Designing a minibinder against a DUF2073 domain-containing protein from Acidianus

Target sequence: MKEEIFLARDKCDLKTKMRECELIDLDKIYGLQETKHADLLLNCGELVIIIEETSTMRSADVTQIISTIDNLMKDKEKYGIRTDPKKYIGIVHSNSRVDSIGIKFLHSKTKGKMILNIANCCDDLPKKIRKYFSK

Starting binder sequence: QLVNVSFVLIEIRIENPDLSSSKQKSIKRQIESFFSEKEKGTDVDFQVFQDRDKKSGDPIYMINLEADDDSKKLSKDYDIKLDVN

Computed backbone of the complex, before any changes:
């Protein structure tokens, strides 16, 4: 039952397409907490990816990813992260429009270990993630 | 082994809030054609997003350019000619 709900939430089938990584539904970590958080965590060891699924991408989606990454950095063990990741990637996966204010905000916040990006479709998502790995 | 990725964001604004939806799409296609030809055979990826300024209503185009490992491959200076009529 919980596995079936998780699979429905993984609309792009990242569990299959990114088998080298561990896909985690962040609702399982936050549970009933009131804290807003992104949707998915993909743990690739040295690289951690936080994904927000949305229709129209807005600044609020970026804020939610940043907050989730910040909380993860402060308490890696809560998220099942036992290493010290070198990079944290936030991806807004938009299946519709992207607000120009939102993309400017996204660009203004990408810095250092925290890199923020936008994906447009399910094929785009694993392609963008793999771009961060050499070979 | 992680790769560094570089980004450049370009904004194009058309100072005409009355530009039709069909002309908005035509301009987006012209921008897409320009970058598709300019970056043909390179490792530069691009995305073009269209919007309108909420205050003025002017069409806005945001171009996100990204490439792995070489900010030297990304330029902010492009001579793009658009047919807006």
């Amino acid at each position: 039952m919980k596995e079936e709900i998780f699979l429905a939430r993984d609309k792009c089938d990242l569990k299959t397409k990114m088998r080298e990584c561990e896909l985690i539904d962040l609702d399982k970590i936050y549970g009933l907490q009131e804290t807003k958080h992104a949707d998915l965590l993909l743990n690739c060891g040295e690289l951690v990816i936080i994904i927000e699924e949305t229709s129209t991408m807005r600044s609020a989606d970026v804020t939610q990813i940043i907050s989730t990454i910040d909380n993860l950095m402060k308490d890696k063990e809560k998220y099942g992260i036992r290493t010290d990741p070198k990079k944290y990637i936030g991806i807004v996966h938009s299946n519709s429009r992207v607000d120009s204010i939102g993309i400017k905000f996204l660009h203004s916040k990408t810095k250092g270990k925290m890199i923020l990006n936008i994906a447009n479709c399910c094929d785009d998502l694993p392609k963008k993630i793999r771009k961060y790995f050499s070979k | 082994q992680l790769v560094n990725v570089s980004f450049v964001l370009i904004e194009i604004r058309i100072e005409n809030p009355d530009l039709s939806s069909s002309k908005q799409k035509s301009i987006k296609r012209q921008i897409e054609s320009f970058f598709s030809e300019k970056e043909k055979g390179t490792d530069v990826d691009f995305q073009v997003f269209q919007d309108r300024d909420k205050k003025s209503g002017d069409p806005i185009y945001m171009i996100n350019l990204e490439a792995d490992d070489d900010s030297k491959k990304l330029s902010k200076d492009y001579d793009i000619k658009l047919d807006v009529n």

All structures and outcomes described here are computational predictions, judged at the binding interface rather than measured.

Round 1 tries Leu9→Glu + Asp43→Glu. Leu9, on the binder's first strand, rests against target helix residues Ile103, Lys104 and His107, while loop residue Asp43 only grazes target Lys131. The design is predicted to bind far worse than the parent, the best design so far, which is kept. The prediction cannot place the binder reliably, so new contacts are unknown. Burying a charge where leucine sat is a plausible cause, though the edits are not tested separately.

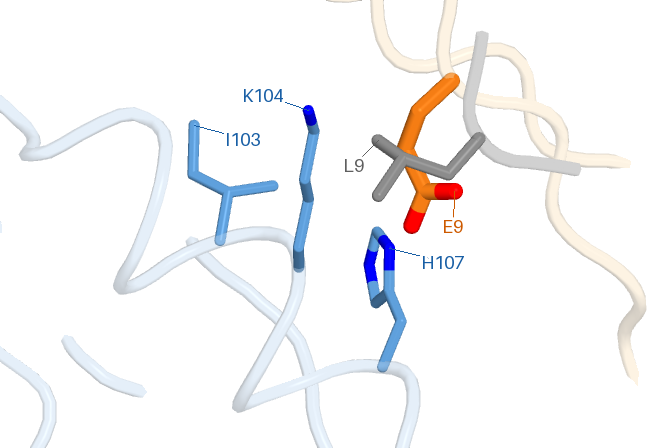
Leu9→Glu near target Ile103, Lys104 and His107, with the old side chain gray, the new one orange and target residues blue. Each close-up shows one of several predicted models, with close polar atoms joined by dashes; a bond that most other predictions lack is treated as absent in the text.

Round 2 makes Met62→Asn on the third strand, where methionine lies against target Ser100, Ile103 and Lys104. It ranks far worse. Asparagine hydrogen-bonds to Ser100 and still touches Ile103, but no longer reaches Lys104. The new bond probably cannot replace the cover that a long, nonpolar side chain gives this helix.

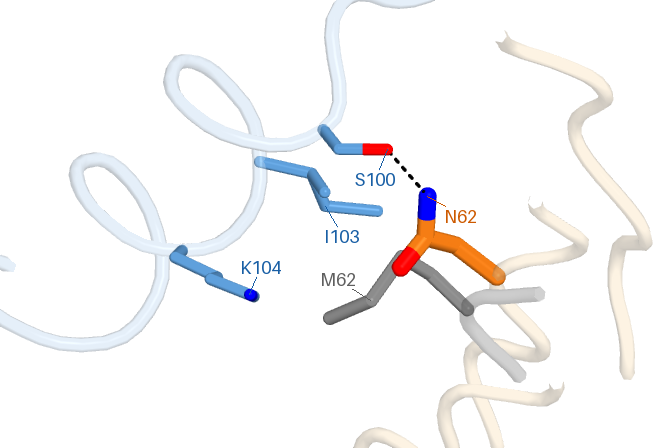
Met62→Asn beside target Ser100, Ile103 and Lys104.

In round 3, Glu11→Gln alters a first-strand residue that forms a salt bridge with target Lys104. The result is expected to be a much weaker binder. Glutamine still hydrogen-bonds to the lysine and is nearly the same shape as glutamate, which suggests that the negative charge itself matters.

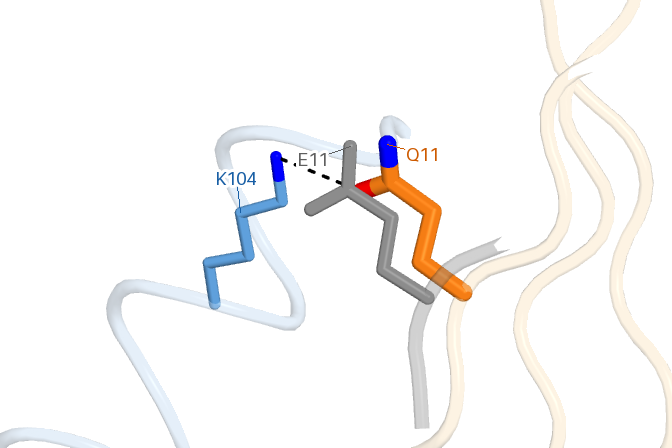
Glu11→Gln beside target Lys104.

Round 4 tests Gln1→Gly at the binder's N-terminus, whose backbone hydrogen-bonds to that of target Ser134. The prediction is essentially unchanged, and the parent stays. Glycine keeps the backbone pairing, so the glutamine side chain seems dispensable.

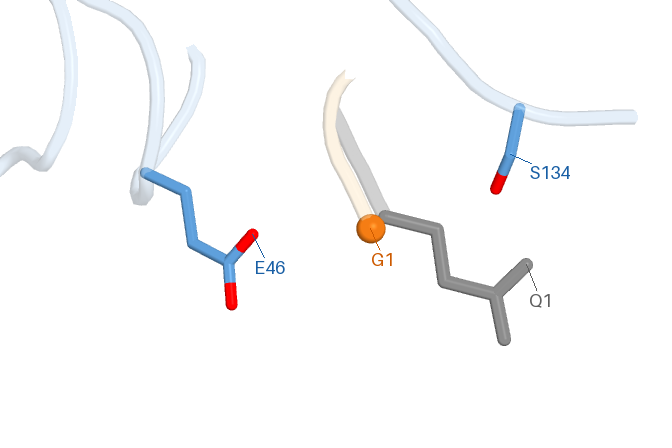
Gln1→Gly with target Glu46 and Ser134.

Round 5 brings Phe49→Tyr to the second strand, where the ring sits against target Val98, Ile103 and Ile118. It ranks about level with the parent and is not adopted. Tyrosine keeps Val98 and Ile103 and hydrogen-bonds to target Asn120, but loses Ile118, as does binder Gln47. Gains and losses may simply cancel.

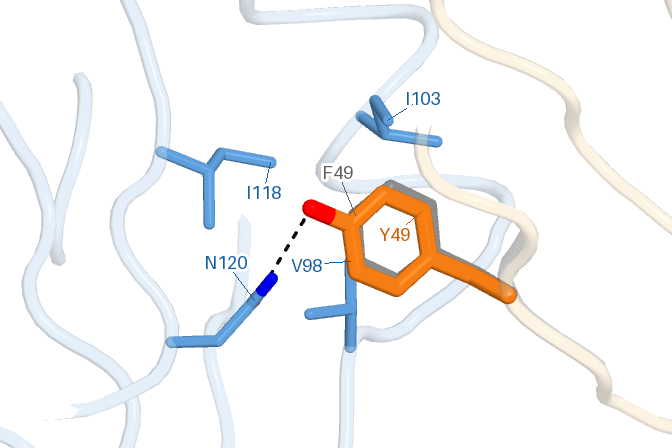
Phe49→Tyr among target Val98, Ile103, Ile118 and Asn120.

Round 6 pairs Val5→Tyr + Asn64→Thr. First-strand Val5 touches target Tyr132, and third-strand Asn64 hydrogen-bonds to target His107. The pair comes out behind in the prediction. Tyr5 adds a bond to the backbone of target Lys131, but Thr64 gives up His107, and binder Glu66 loses its salt bridge to target Lys128. Either edit could be responsible.

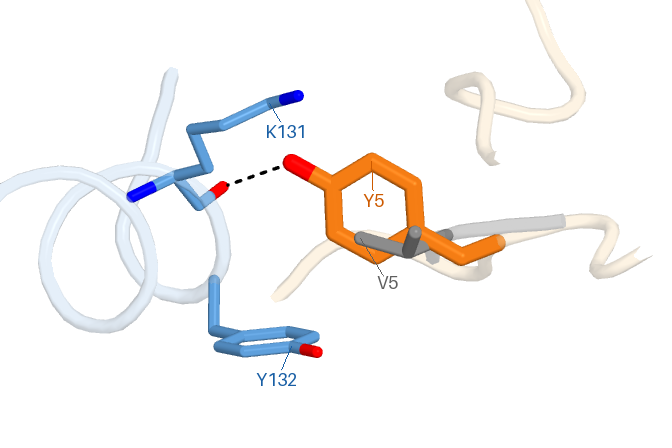
Val5→Tyr next to target Lys131 and Tyr132.

Round 7 combines Val3→Leu + Gln47→Met. Val3, in the N-terminal loop, pairs its backbone with target Tyr132 and lies along Tyr132, Phe133 and Ser134. Gln47, on the second strand, hydrogen-bonds to the backbone of target Ile118. Together the edits are expected to hurt. Leu3 keeps the pairing but packs only against Ser134, while Met47 touches target Ile118, Ala119 and Asn120 without the hydrogen bond. Both losses may contribute.

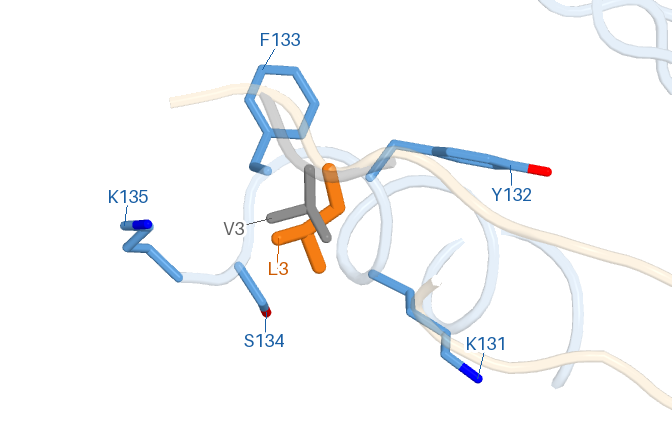
Val3→Leu alongside the target stretch from Lys131 to Lys135.

Round 8 makes Val8→Thr at a first-strand position that only brushes target His107. The design is predicted to bind worse. Threonine has no consistent contact with the target, and the interface offers little explanation. A polar group may suit the binder's own fold less well.

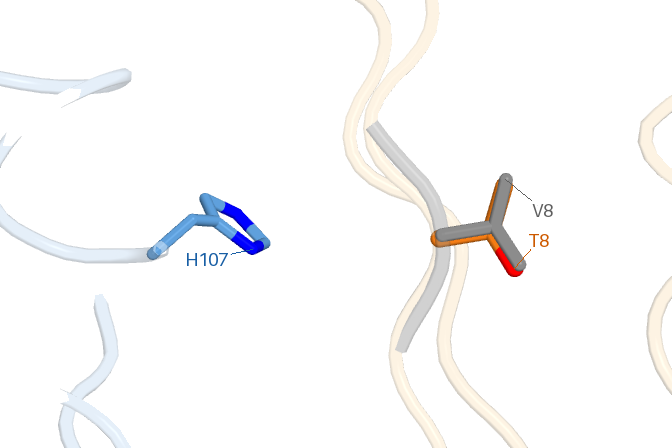
Val8→Thr near target His107.

In round 9, Asn4→Trp replaces a loop residue that hydrogen-bonds to target Lys87. It falls far behind in the prediction. Tryptophan hardly meets target Lys87 or Gly112, although the backbone of binder Val3 picks up a bond to the lysine. The site appears to suit a small polar partner better than a bulky ring with little to lie against.

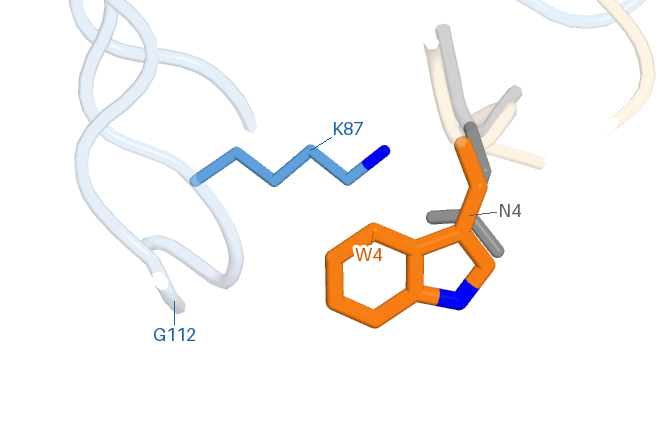
Asn4→Trp near target Lys87 and Gly112.

Round 10 tries Val5→Ala + Met62→Leu, changing the binder's contact with target Tyr132 and its cover over target Ser100, Ile103 and Lys104. This design ranks far worse. Alanine scarcely reaches Tyr132, and leucine, like asparagine before it, misses Lys104. That fits a need for methionine's length, though the smaller residue at position 5 may share the blame.

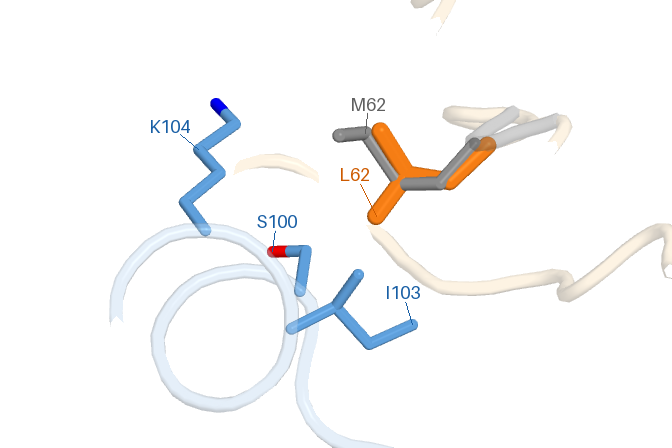
Met62→Leu beside target Ser100, Ile103 and Lys104.

Round 11 tests Gln47→His, at the residue that bonds to the backbone of target Ile118. A weaker binder is expected. Histidine hydrogen-bonds to target Asp124 instead. Methionine also gave up the Ile118 bond, so glutamine's flexible amide may be particularly suited to the edge of this target strand.

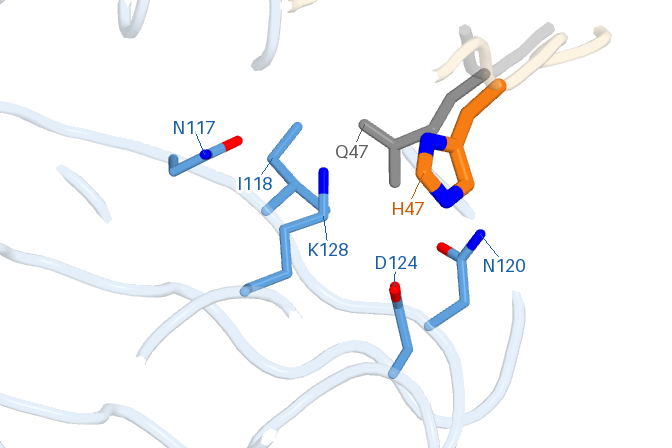
Gln47→His among target Asn117, Ile118, Asn120, Asp124 and Lys128.

Round 12 joins Glu11→Tyr + Gln50→Ala. Glu11 holds the salt bridge to target Lys104, while second-strand Gln50 barely meets target Val98. Predicted binding is far worse. Tyrosine lies against the lysine without balancing its charge, and Ala50 makes no lasting contact. Binder Met62 also loses Lys104, and binder Asp51 loosens its hold on target Ser100. The missing charge is the likeliest cause, given round 3.

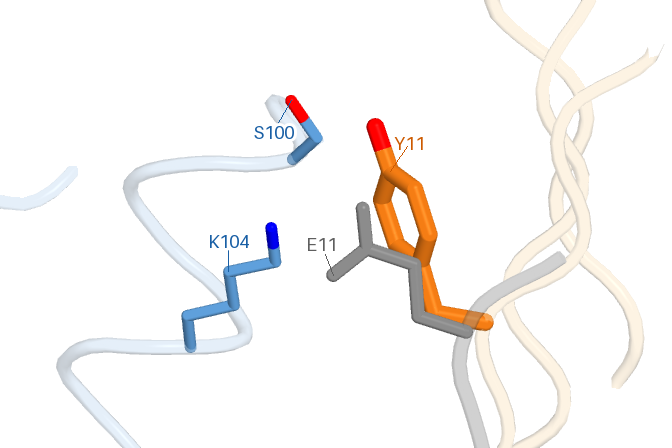
Glu11→Tyr with target Ser100 and Lys104.

Round 13 makes Glu11→Ile + Gln47→Ile, at the partners of target Lys104 and the Ile118 backbone. The design comes out far behind in the prediction. Ile11 touches Lys104 and Ile47 touches target Asn120, but neither side chain can form the original polar link. Nonpolar contact seems a poor substitute, although the cost cannot be divided between the edits.

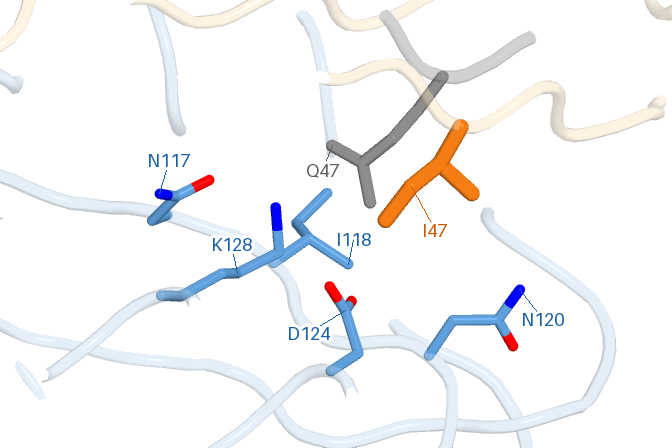
Gln47→Ile among target Asn117, Ile118, Asn120, Asp124 and Lys128.

In round 14, Phe7→Gln changes a first-strand residue that lies against target Ile115 and Asn117. It is predicted to bind better and becomes the parent. Glutamine rests on target His107 and hydrogen-bonds to the backbone of target Leu116, while binder Val5 gains contact with target Lys131. The amide probably satisfies a backbone group on the target strand, which a phenyl ring cannot do.

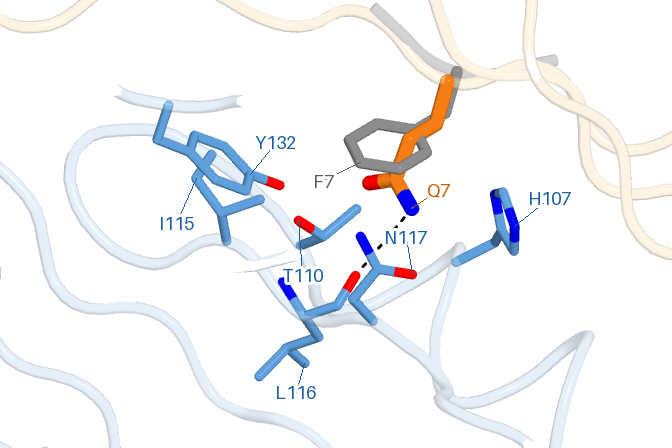
Phe7→Gln among target His107, Thr110, Ile115, Leu116, Asn117 and Tyr132.

Round 15 applies Val5→Ile + Phe49→Leu to this parent, in which Val5 touches target Lys131 and Tyr132, and Phe49 touches target Val98, Ile103, Ile118 and Asn120. The pair ranks worse. Ile5 keeps the same neighbours, whereas Leu49 loses Ile118 and Asn120 and picks up target Ser96. Leucine may fill the patch less well than a ring, but its effect is not isolated.

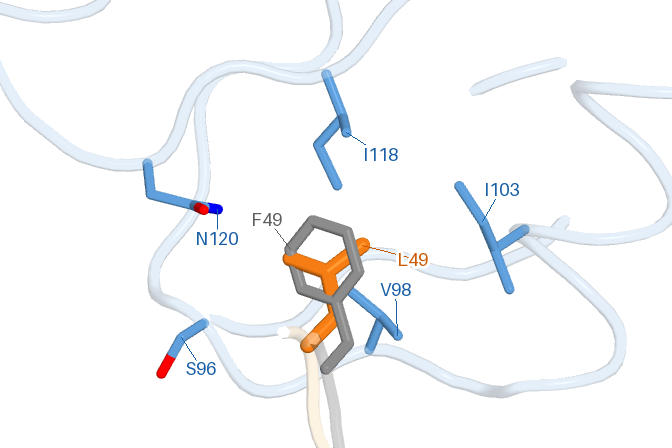
Phe49→Leu with target Ser96, Val98, Ile103, Ile118 and Asn120.

Round 16 tries Val5→Tyr + Gln7→Glu. Val5 sits against target Lys131 and Tyr132, and Gln7 touches target His107 and bonds to the Leu116 backbone. The outcome is expected to be a far weaker binder. Tyr5 keeps those neighbours, but Glu7 makes only glancing contacts, and binder Asn64 loses its bond to His107. Glutamate lacks glutamine's hydrogen-bond donor, which could explain the drop, though Tyr5 was also part of a setback in round 6.

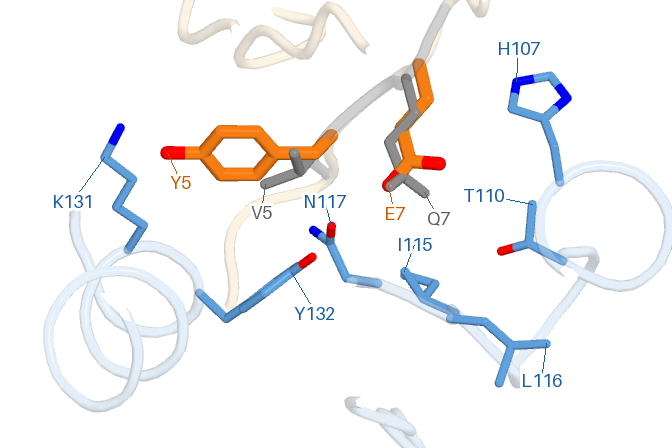
Val5→Tyr + Gln7→Glu with target His107, Thr110, Ile115, Leu116, Asn117, Lys131 and Tyr132.

Round 17 makes Leu2→Ile in the N-terminal loop, where leucine nestles against target Glu46, Leu47, Lys87 and Phe133. The prediction is about the same, so the parent is retained. Isoleucine keeps these contacts except Leu47, suggesting that the site accepts either shape.

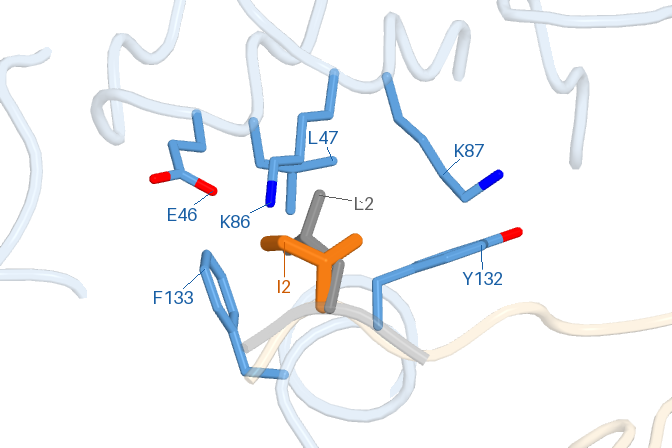
Leu2→Ile among target Glu46, Leu47, Lys86, Lys87, Tyr132 and Phe133.

Round 18 combines Leu2→Ile + Asn64→Leu, changing that same loop contact and the residue that hydrogen-bonds to target His107. The design comes out ahead in the prediction, and both edits enter the parent. Ile2 keeps leucine's neighbours, while Leu64 only skims target Leu106, Asn117 and Ile118. Binder Gln7 now hydrogen-bonds to His107 and touches target Thr110, and binder Val5 trades target Lys131 for Ile115. Since Leu2→Ile alone made little difference, Asn64→Leu probably drives the gain, perhaps by leaving His107 to Gln7.

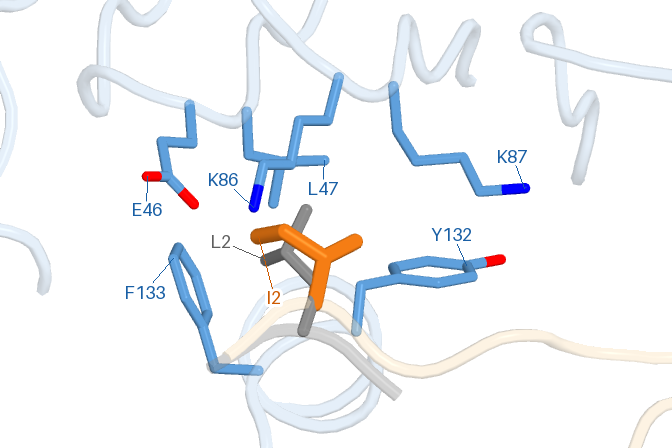
Leu2→Ile with target Glu46, Leu47, Lys86, Lys87, Tyr132 and Phe133.

Round 19 tests Val8→Trp + Phe49→Asp. Val8 grazes target His107, and Phe49 covers target Val98, Ile103 and Ile118. The edits are expected to hurt and are not kept. Trp8 still hardly touches the target. Asp49 loses Ile118, and binder Gln47 loses its bonds to target Asn117 and the Ile118 backbone. A small charged group probably suits this nonpolar patch poorly, though the tryptophan may also be costly.

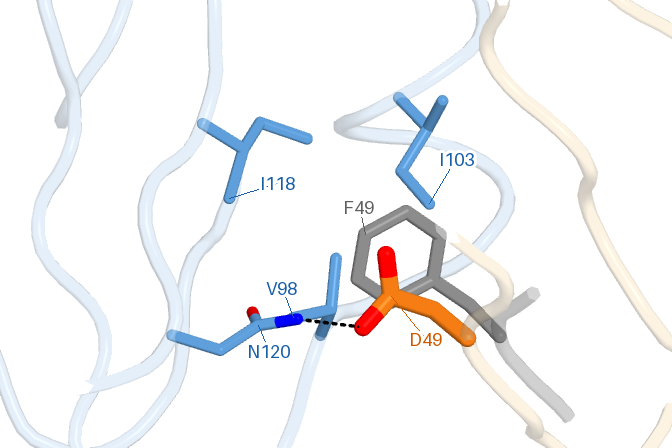
Phe49→Asp among target Val98, Ile103, Ile118 and Asn120.

The best design overall is that of round 18, carrying Leu2→Ile + Phe7→Gln + Asn64→Leu. It is predicted to bind far better than the starting design, with a confidently modelled interface.

Final binder sequence: QIVNVSQVLIEIRIENPDLSSSKQKSIKRQIESFFSEKEKGTDVDFQVFQDRDKKSGDPIYMILLEADDDSKKLSKDYDIKLDVN

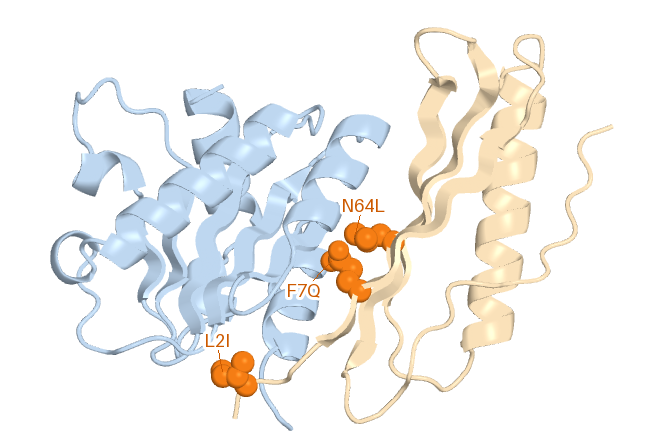
The final complex, with the target pale blue, the binder pale orange and side chains that differ from the start as orange spheres.

The predictions favor a binder that covers the target helix around Ile103 with nonpolar side chains: leucine at binder position 9, methionine at 62 and an aromatic ring at 49. They strongly favor a negative charge at position 11, facing target Lys104. Along the neighbouring target strand they favor glutamines at binder positions 7 and 47, bonding to the backbones of Leu116 and Ile118, with leucine at 64 alongside Gln7.

At the binder's N-terminus, the favored arrangement is leucine or isoleucine at position 2, a small polar asparagine at 4 for target Lys87, and valines at 3 and 5 against target Tyr132, although those valines were only changed alongside other edits. The predictions argue against neutralizing Glu11, shortening Met62, putting a bulky ring at position 4 or replacing Val8 despite its slight contact. More tentatively, they disfavor acidic residues at binder positions 7, 9 and 49.